Editing a minibinder against a rosid 14-3-3 protein

The target was a 14-3-3 domain-containing protein from rosids, with this sequence: MAIPSPGDENVYMAKLTEQVERYEEMVKFMENVASAIPRPDELSVKEHNLLSVAYKNVIGARRASWRIVSSIEQKEEGHGNADHDAVILQYKSKIEVSCRKYAPEF

The starting design was a minibinder of 64 residues: PSEVTRAALAQYRARAAEMREMLDYMAAELAKASGGELAEERRAIYEQLESEYQTLVRFIRRLE

Here is the predicted structure of the unmutated complex.
Amino acid sequence: MAIPSPGDENVYMAKLTEQVERYEEMVKFMENVASAIPRPDELSVKEHNLLSVAYKNVIGARRASWRIVSSIEQKEEGHGNADHDAVILQYKSKIEVSCRKYAPEF
Amino acid sequence: PSEVTRAALAQYRARAAEMREMLDYMAAELAKASGGELAEERRAIYEQLESEYQTLVRFIRRLE
Repeated sequence: MAIPSPGDENVYMAKLTEQVERYEEMVKFMENVASAIPRPDELSVKEHNLLSVAYKNVIGARRASWRIVSSIEQKEEGHGNADHDAVILQYKSKIEVSCRKYAPEF
Repeated sequence: PSEVTRAALAQYRARAAEMREMLDYMAAELAKASGGELAEERRAIYEQLESEYQTLVRFIRRLE
């Protein structure tokens, strides 16, 4: 039985997390690939592309999260504590949906 | 470094610059609205991006 190398498993997981749009995890998997290589200039073109894409997508996800929070705060003018719980819950729900943006329709 | 690595460095540096710009913007906004109702959530987003930025900067330094 062949034993997969840690680099191969991390590349597989990076591709999987890309497909499900879990970009924070995608970055971590590609950083594991880079850390396992004594000289990071030994990454393949494909591995460099995956890492670059992972960072680009994380940037987009953080920007989207920030915009959602700003939109919620701009619309909420109340000061009630019960409203705080509702706003936080709504924020978490919107972030989860935004971070899970569906794959493009064919 | 190889041509592949140099091209990759240009991309990583572009991502780091974009992250820096966003972090500066977010820090300015956090200073203006430090008592907002979602201040903790805004700060968490900032801290997550800051951590990712520092990791990328460390990786760039390894490639240089």

Every structure and outcome here came from a computer's prediction of the interface, and none was measured in a laboratory.

Trial 1 made the edit E52R in the binder's second helix, and the calculation favored it. The glutamate had lain against target V58 and formed a salt bridge with target R62. The arginine paired instead with the target's E24 and E31 and leaned on its V27. A long, positive side chain plausibly suited that acidic patch, though the contacts alone did not show why one pairing should beat the other. This design became the baseline, the running best on which further edits were made.

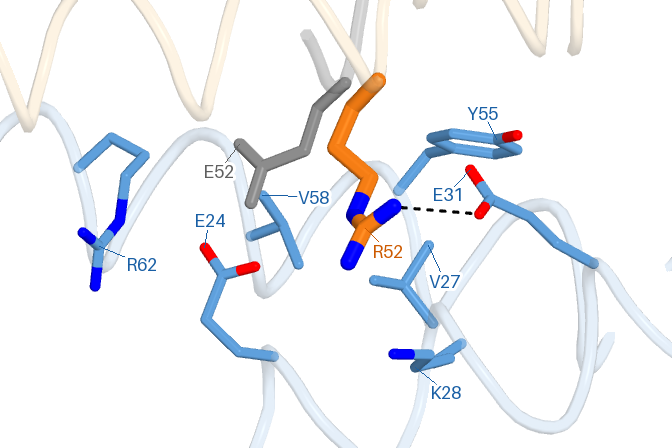
E52R, with the old side chain in gray, the new one in orange, and target residues including E24, V27, E31 and R62 in blue. Only one of the repeated predictions is pictured each time, with dashes for its possible hydrogen bonds; the discussion ignores those that don't recur across predictions.

Trial 2, S34R, was predicted to be neutral. In the loop between the binder's helices, neither serine nor arginine made lasting contact with the target, so the added charge apparently had no partner. The serine stayed.

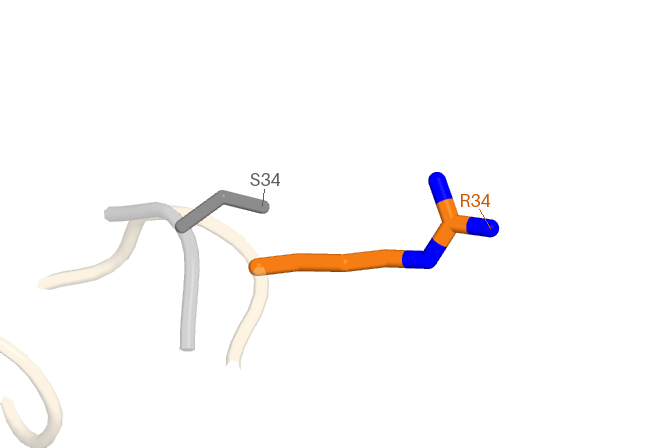
S34R, with no target residue near enough to be drawn.

In trial 3, R62K left the ranking essentially unchanged. Near the end of the second helix, the binder's arginine had hydrogen-bonded to the backbone of target A34 and I37 and rested against P40. Lysine only grazed P40. Elsewhere, binder Q11 gained a hydrogen bond to target N49, and binder L63 met target D41, which may have offset the loss. The edit was not kept.

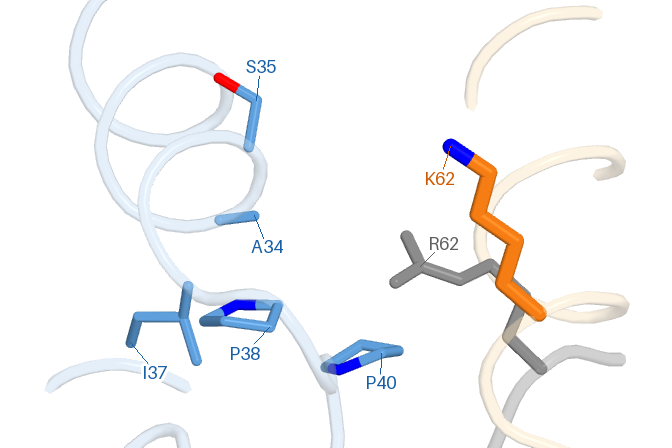
R62K beside target A34, S35, I37, P38 and P40.

Trial 4 introduced R15F in the first helix and was predicted to stabilize the complex. The arginine had lain along target Y55, K56 and I59 without forming a salt bridge. Phenylalanine kept those neighbors and added target S52. The likely lesson was that this surface suited an aromatic ring better than a positive charge beside K56. Although binder M19 lost touch with target Y55, and binder E37 lost its hydrogen bond to target H84, R15F joined E52R in the baseline.

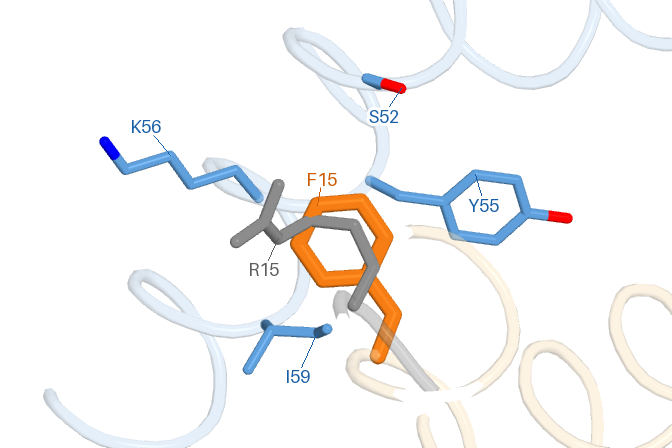
R15F among target S52, Y55, K56 and I59.

With E50D in trial 5, the calculation showed no real preference. Neither acid engaged the target consistently from this spot on the second helix, so shortening the side chain probably changed little at the interface. The baseline stood.

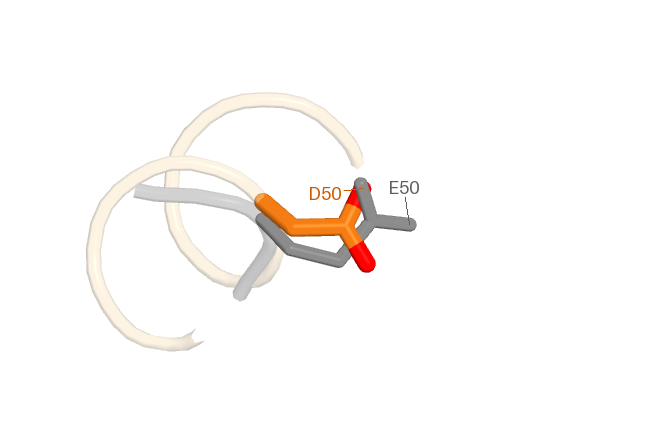
E50D, with no target residue within drawing range.

Trial 6, L30M, also ranked level with the baseline. At the end of the first helix, methionine sat against target W66 just as leucine had, suggesting that either hydrophobic side chain could cover the tryptophan. Small gains elsewhere, including the return of the hydrogen bond from binder E37 to target H84, brought no advantage, and leucine remained.

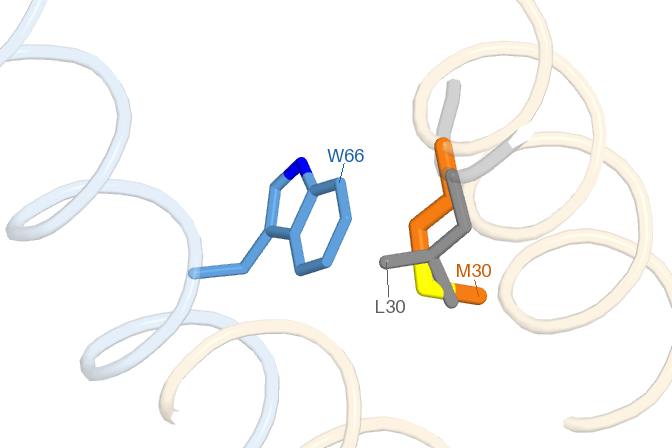
L30M next to target W66.

Trial 7 tested E41Q, which was neither favored nor disfavored. Early in the second helix, the glutamate had touched target Y91 and I95, whereas glutamine touched target V69. The binder's R62 also regained its hydrogen bonds to the target backbone. Since the glutamate had formed no salt bridge, removing its charge presumably cost little. The edit was set aside.

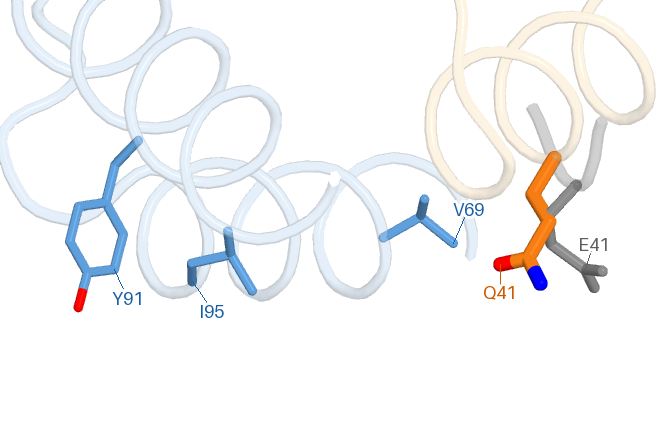
E41Q with target V69, Y91 and I95.

The edit in trial 8 was L56M, and its predicted effect was negligible. Both side chains reached from the second helix to the ring of target Y55, so this looked like an even exchange of one nonpolar contact for another. The binder kept L56.

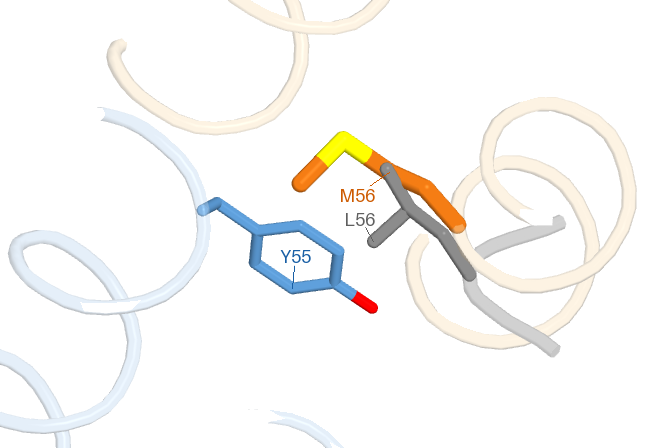
L56M beside target Y55.

In trial 9, Y12F was predicted to diminish binding sharply. From the first helix, the tyrosine had hydrogen-bonded to target H48 while nestling against both H48 and L51. Phenylalanine, which lacks only the hydroxyl, kept the L51 contact but lost H48 altogether. The hydroxyl therefore seemed to hold the ring in place against the histidine. Hydrogen bonds gained between binder R62 and the target backbone did not compensate, and the tyrosine stayed.

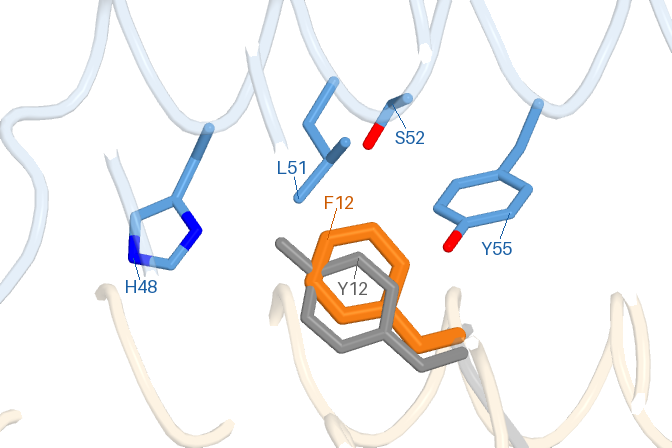
Y12F with target H48, L51, S52 and Y55.

Trial 10 made R52S, an edit predicted to be neutral. The arginine's salt bridges to target E24 and E31 disappeared, and the short serine only brushed the target's E24, Y55 and V58. Meanwhile binder M19 and the backbone of binder L56 picked up interactions with target Y55. Those may have compensated, or the salt bridges may have mattered less than trial 1 implied. The arginine was retained.

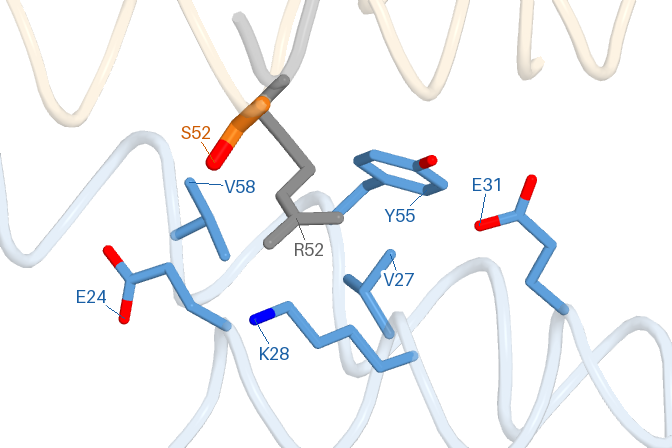
R52S facing target E24, V27, E31, Y55 and V58.

Trial 11, R52E, restored the starting residue and ranked alongside the baseline. Glutamate returned to target V58 and its salt bridge with target R62. With oppositely charged target residues within reach, position 52 could apparently find a partner for either charge. The arginine's earlier advantage was not seen now that F15 was present, and the contacts did not explain why. R52 nevertheless stayed.

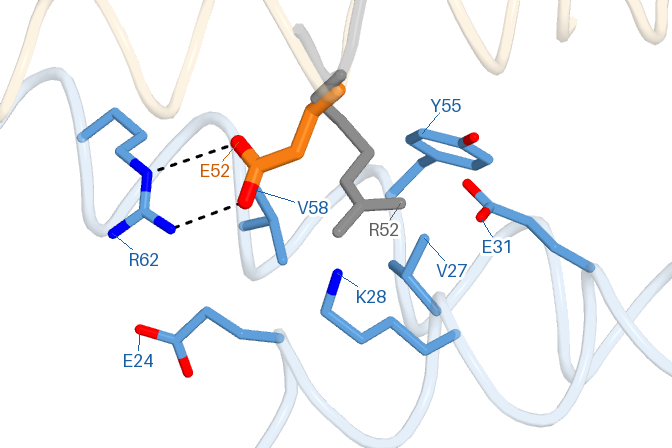
R52E with target E24, E31, V58 and R62.

A8H, in trial 12, made no appreciable difference to the prediction. In the first helix, alanine had sat against target H48. Histidine preserved that contact and added a hydrogen bond to target N49, while binder R52 lost its contact with target Y55. There seemed to be room for a larger residue, but an extra hydrogen bond was no guarantee of a gain. Alanine was kept.

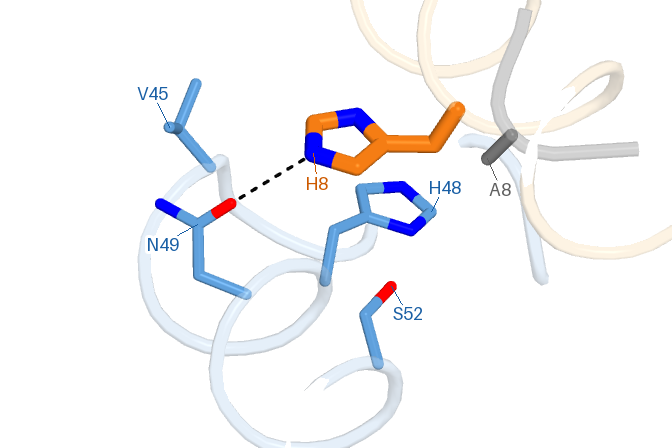
A8H near target V45, H48, N49 and S52.

Trial 13 brought F59I to the second helix and ranked higher than the baseline. Phenylalanine had contacted target A34 and L51, while isoleucine contacted A34 and E31. Elsewhere, binder T5 gained a hydrogen bond to target H48, and binder R62 gained one to the backbone of target A34, although binder R52 came near the like charge of target K28. Perhaps the smaller, branched side chain let the binder settle more comfortably against the target. F59I was carried forward.

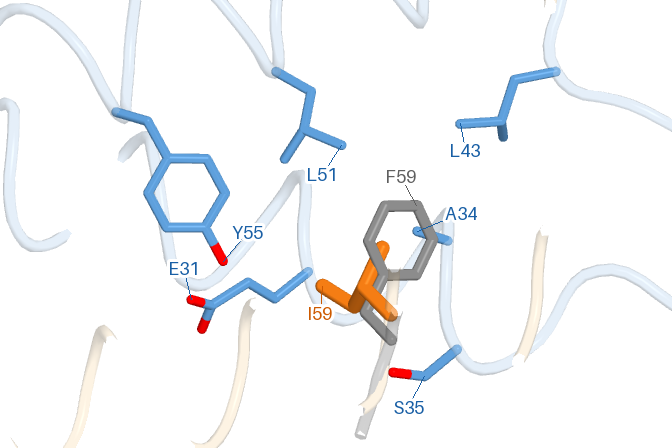
F59I with target E31, A34, L43 and L51.

For R42K in trial 14, the predicted effect was neutral. At the start of the second helix, lysine reproduced the arginine's salt bridge to target E73 and its contacts with W66 and V69. Both residues offer a nonpolar stem and a positive tip, which probably made them interchangeable. Binder R52 lost its salt bridge to target E24 with no evident net penalty. The baseline was unchanged.

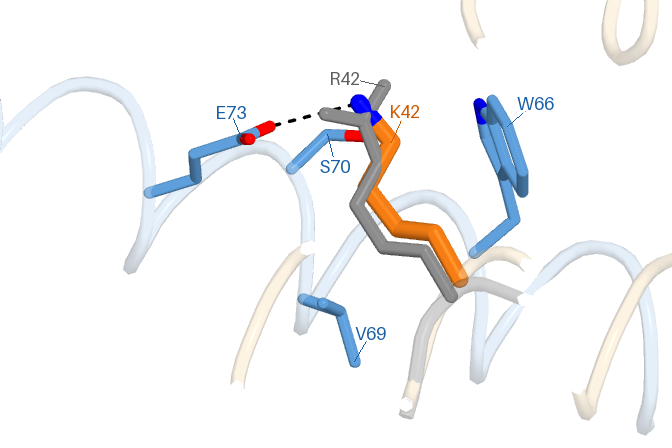
R42K beside target W66, V69, S70 and E73.

Trial 15, I45R, ranked neither higher nor lower. Isoleucine, in the second helix, had fitted among the target's R62, S65, W66 and V69. Arginine kept W66 and V69 and hydrogen-bonded to S65, but gave up the contact with target R62. Binder Q48 also lost its hydrogen bond to that residue, while binder E29 gained hydrogen bonds to target W66 and S70. The gains and losses appeared to cancel, and isoleucine remained.

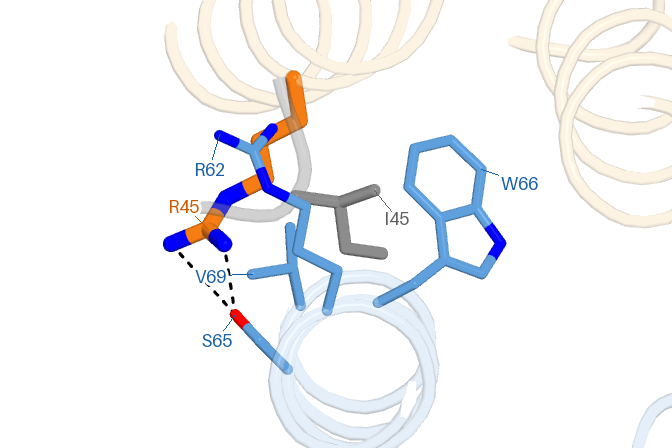
I45R among target R62, S65, W66 and V69.

In trial 16, the calculation was indifferent to S2T. At the binder's N-terminal tip, both residues hydrogen-bonded to target E42 through backbone and side chain, as might be expected from their shared hydroxyl. Threonine added some surface contact with E42, but binder T5 lost its hydrogen bond to target H48. The edit was not adopted.

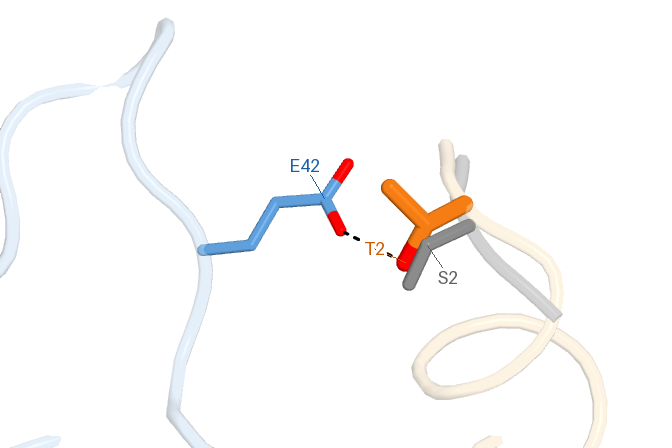
S2T next to target E42.

Trial 17 made R42Q, and predicted binding held steady. Glutamine still lay across target W66 and V69, and it replaced the salt bridge to E73 with hydrogen bonds to S70 and E73. Together with the lysine result, this suggested that a fairly long side chain with a polar end was enough, charged or not. R42 stayed.

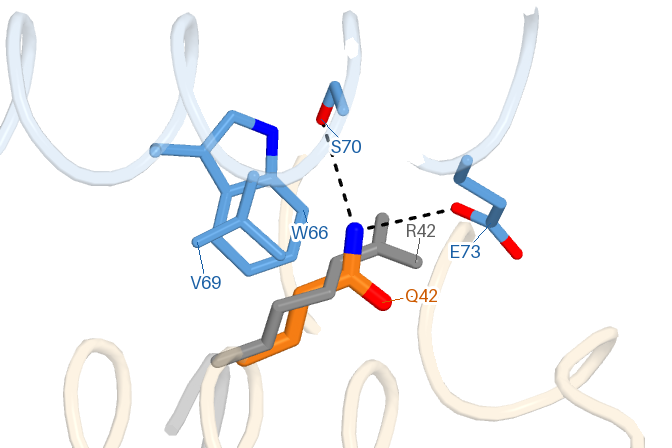
R42Q with target W66, V69, S70 and E73.

Trial 18, Y12D, was predicted to be strongly deleterious. Aspartate still hydrogen-bonded to target H48, but lost the tyrosine's close fit against H48, L51 and S52. Nearby, binder Q11 and F15 both let go of target S52, and binder T5 lost its hydrogen bond to H48. Phenylalanine had offered the ring without the hydrogen bond, and aspartate offered the reverse, so the site appeared to need both. The edit was discarded.

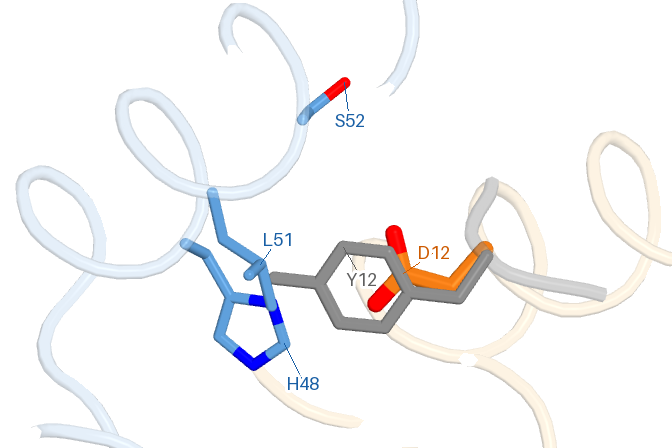
Y12D beside target H48, L51 and S52.

The best design overall was therefore the one from trial 13, carrying R15F, E52R and F59I. It ranked far higher than the start, and its interface was predicted with confidence.

Its sequence was: PSEVTRAALAQYRAFAAEMREMLDYMAAELAKASGGELAEERRAIYEQLESRYQTLVRIIRRLE

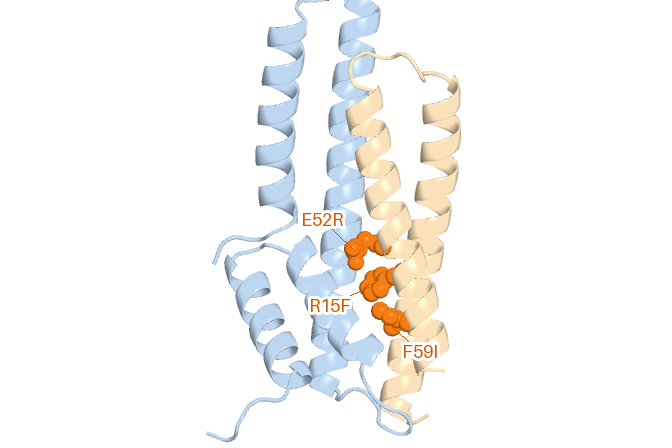
The final complex, with the target in pale blue, the binder in pale orange, and the side chains that differ from the start as orange spheres.

What the predictions favored most clearly was tyrosine at binder position 12, with its ring against target H48 and L51 and its hydrogen bond to H48. They also favored phenylalanine over arginine at 15, against target Y55, K56 and I59, and isoleucine over phenylalanine at 59, beside target E31 and A34. Arginine at 52, facing target E24 and E31, was favored at first, although serine and glutamate later matched it.

The rest of the modelled interface included binder M22 against target I59, Y25 and M26 against W66, and L38 against V69, I72 and I88, none of which was varied. The predictions accepted leucine or methionine at binder positions 30 and 56, a long polar side chain at 42, and isoleucine or arginine at 45. Edits at 34 and 50, away from the target, gained nothing, and neither did the added hydrogen bond at 8. The change to avoid, by these predictions, was removing either the ring or the hydroxyl of binder Y12.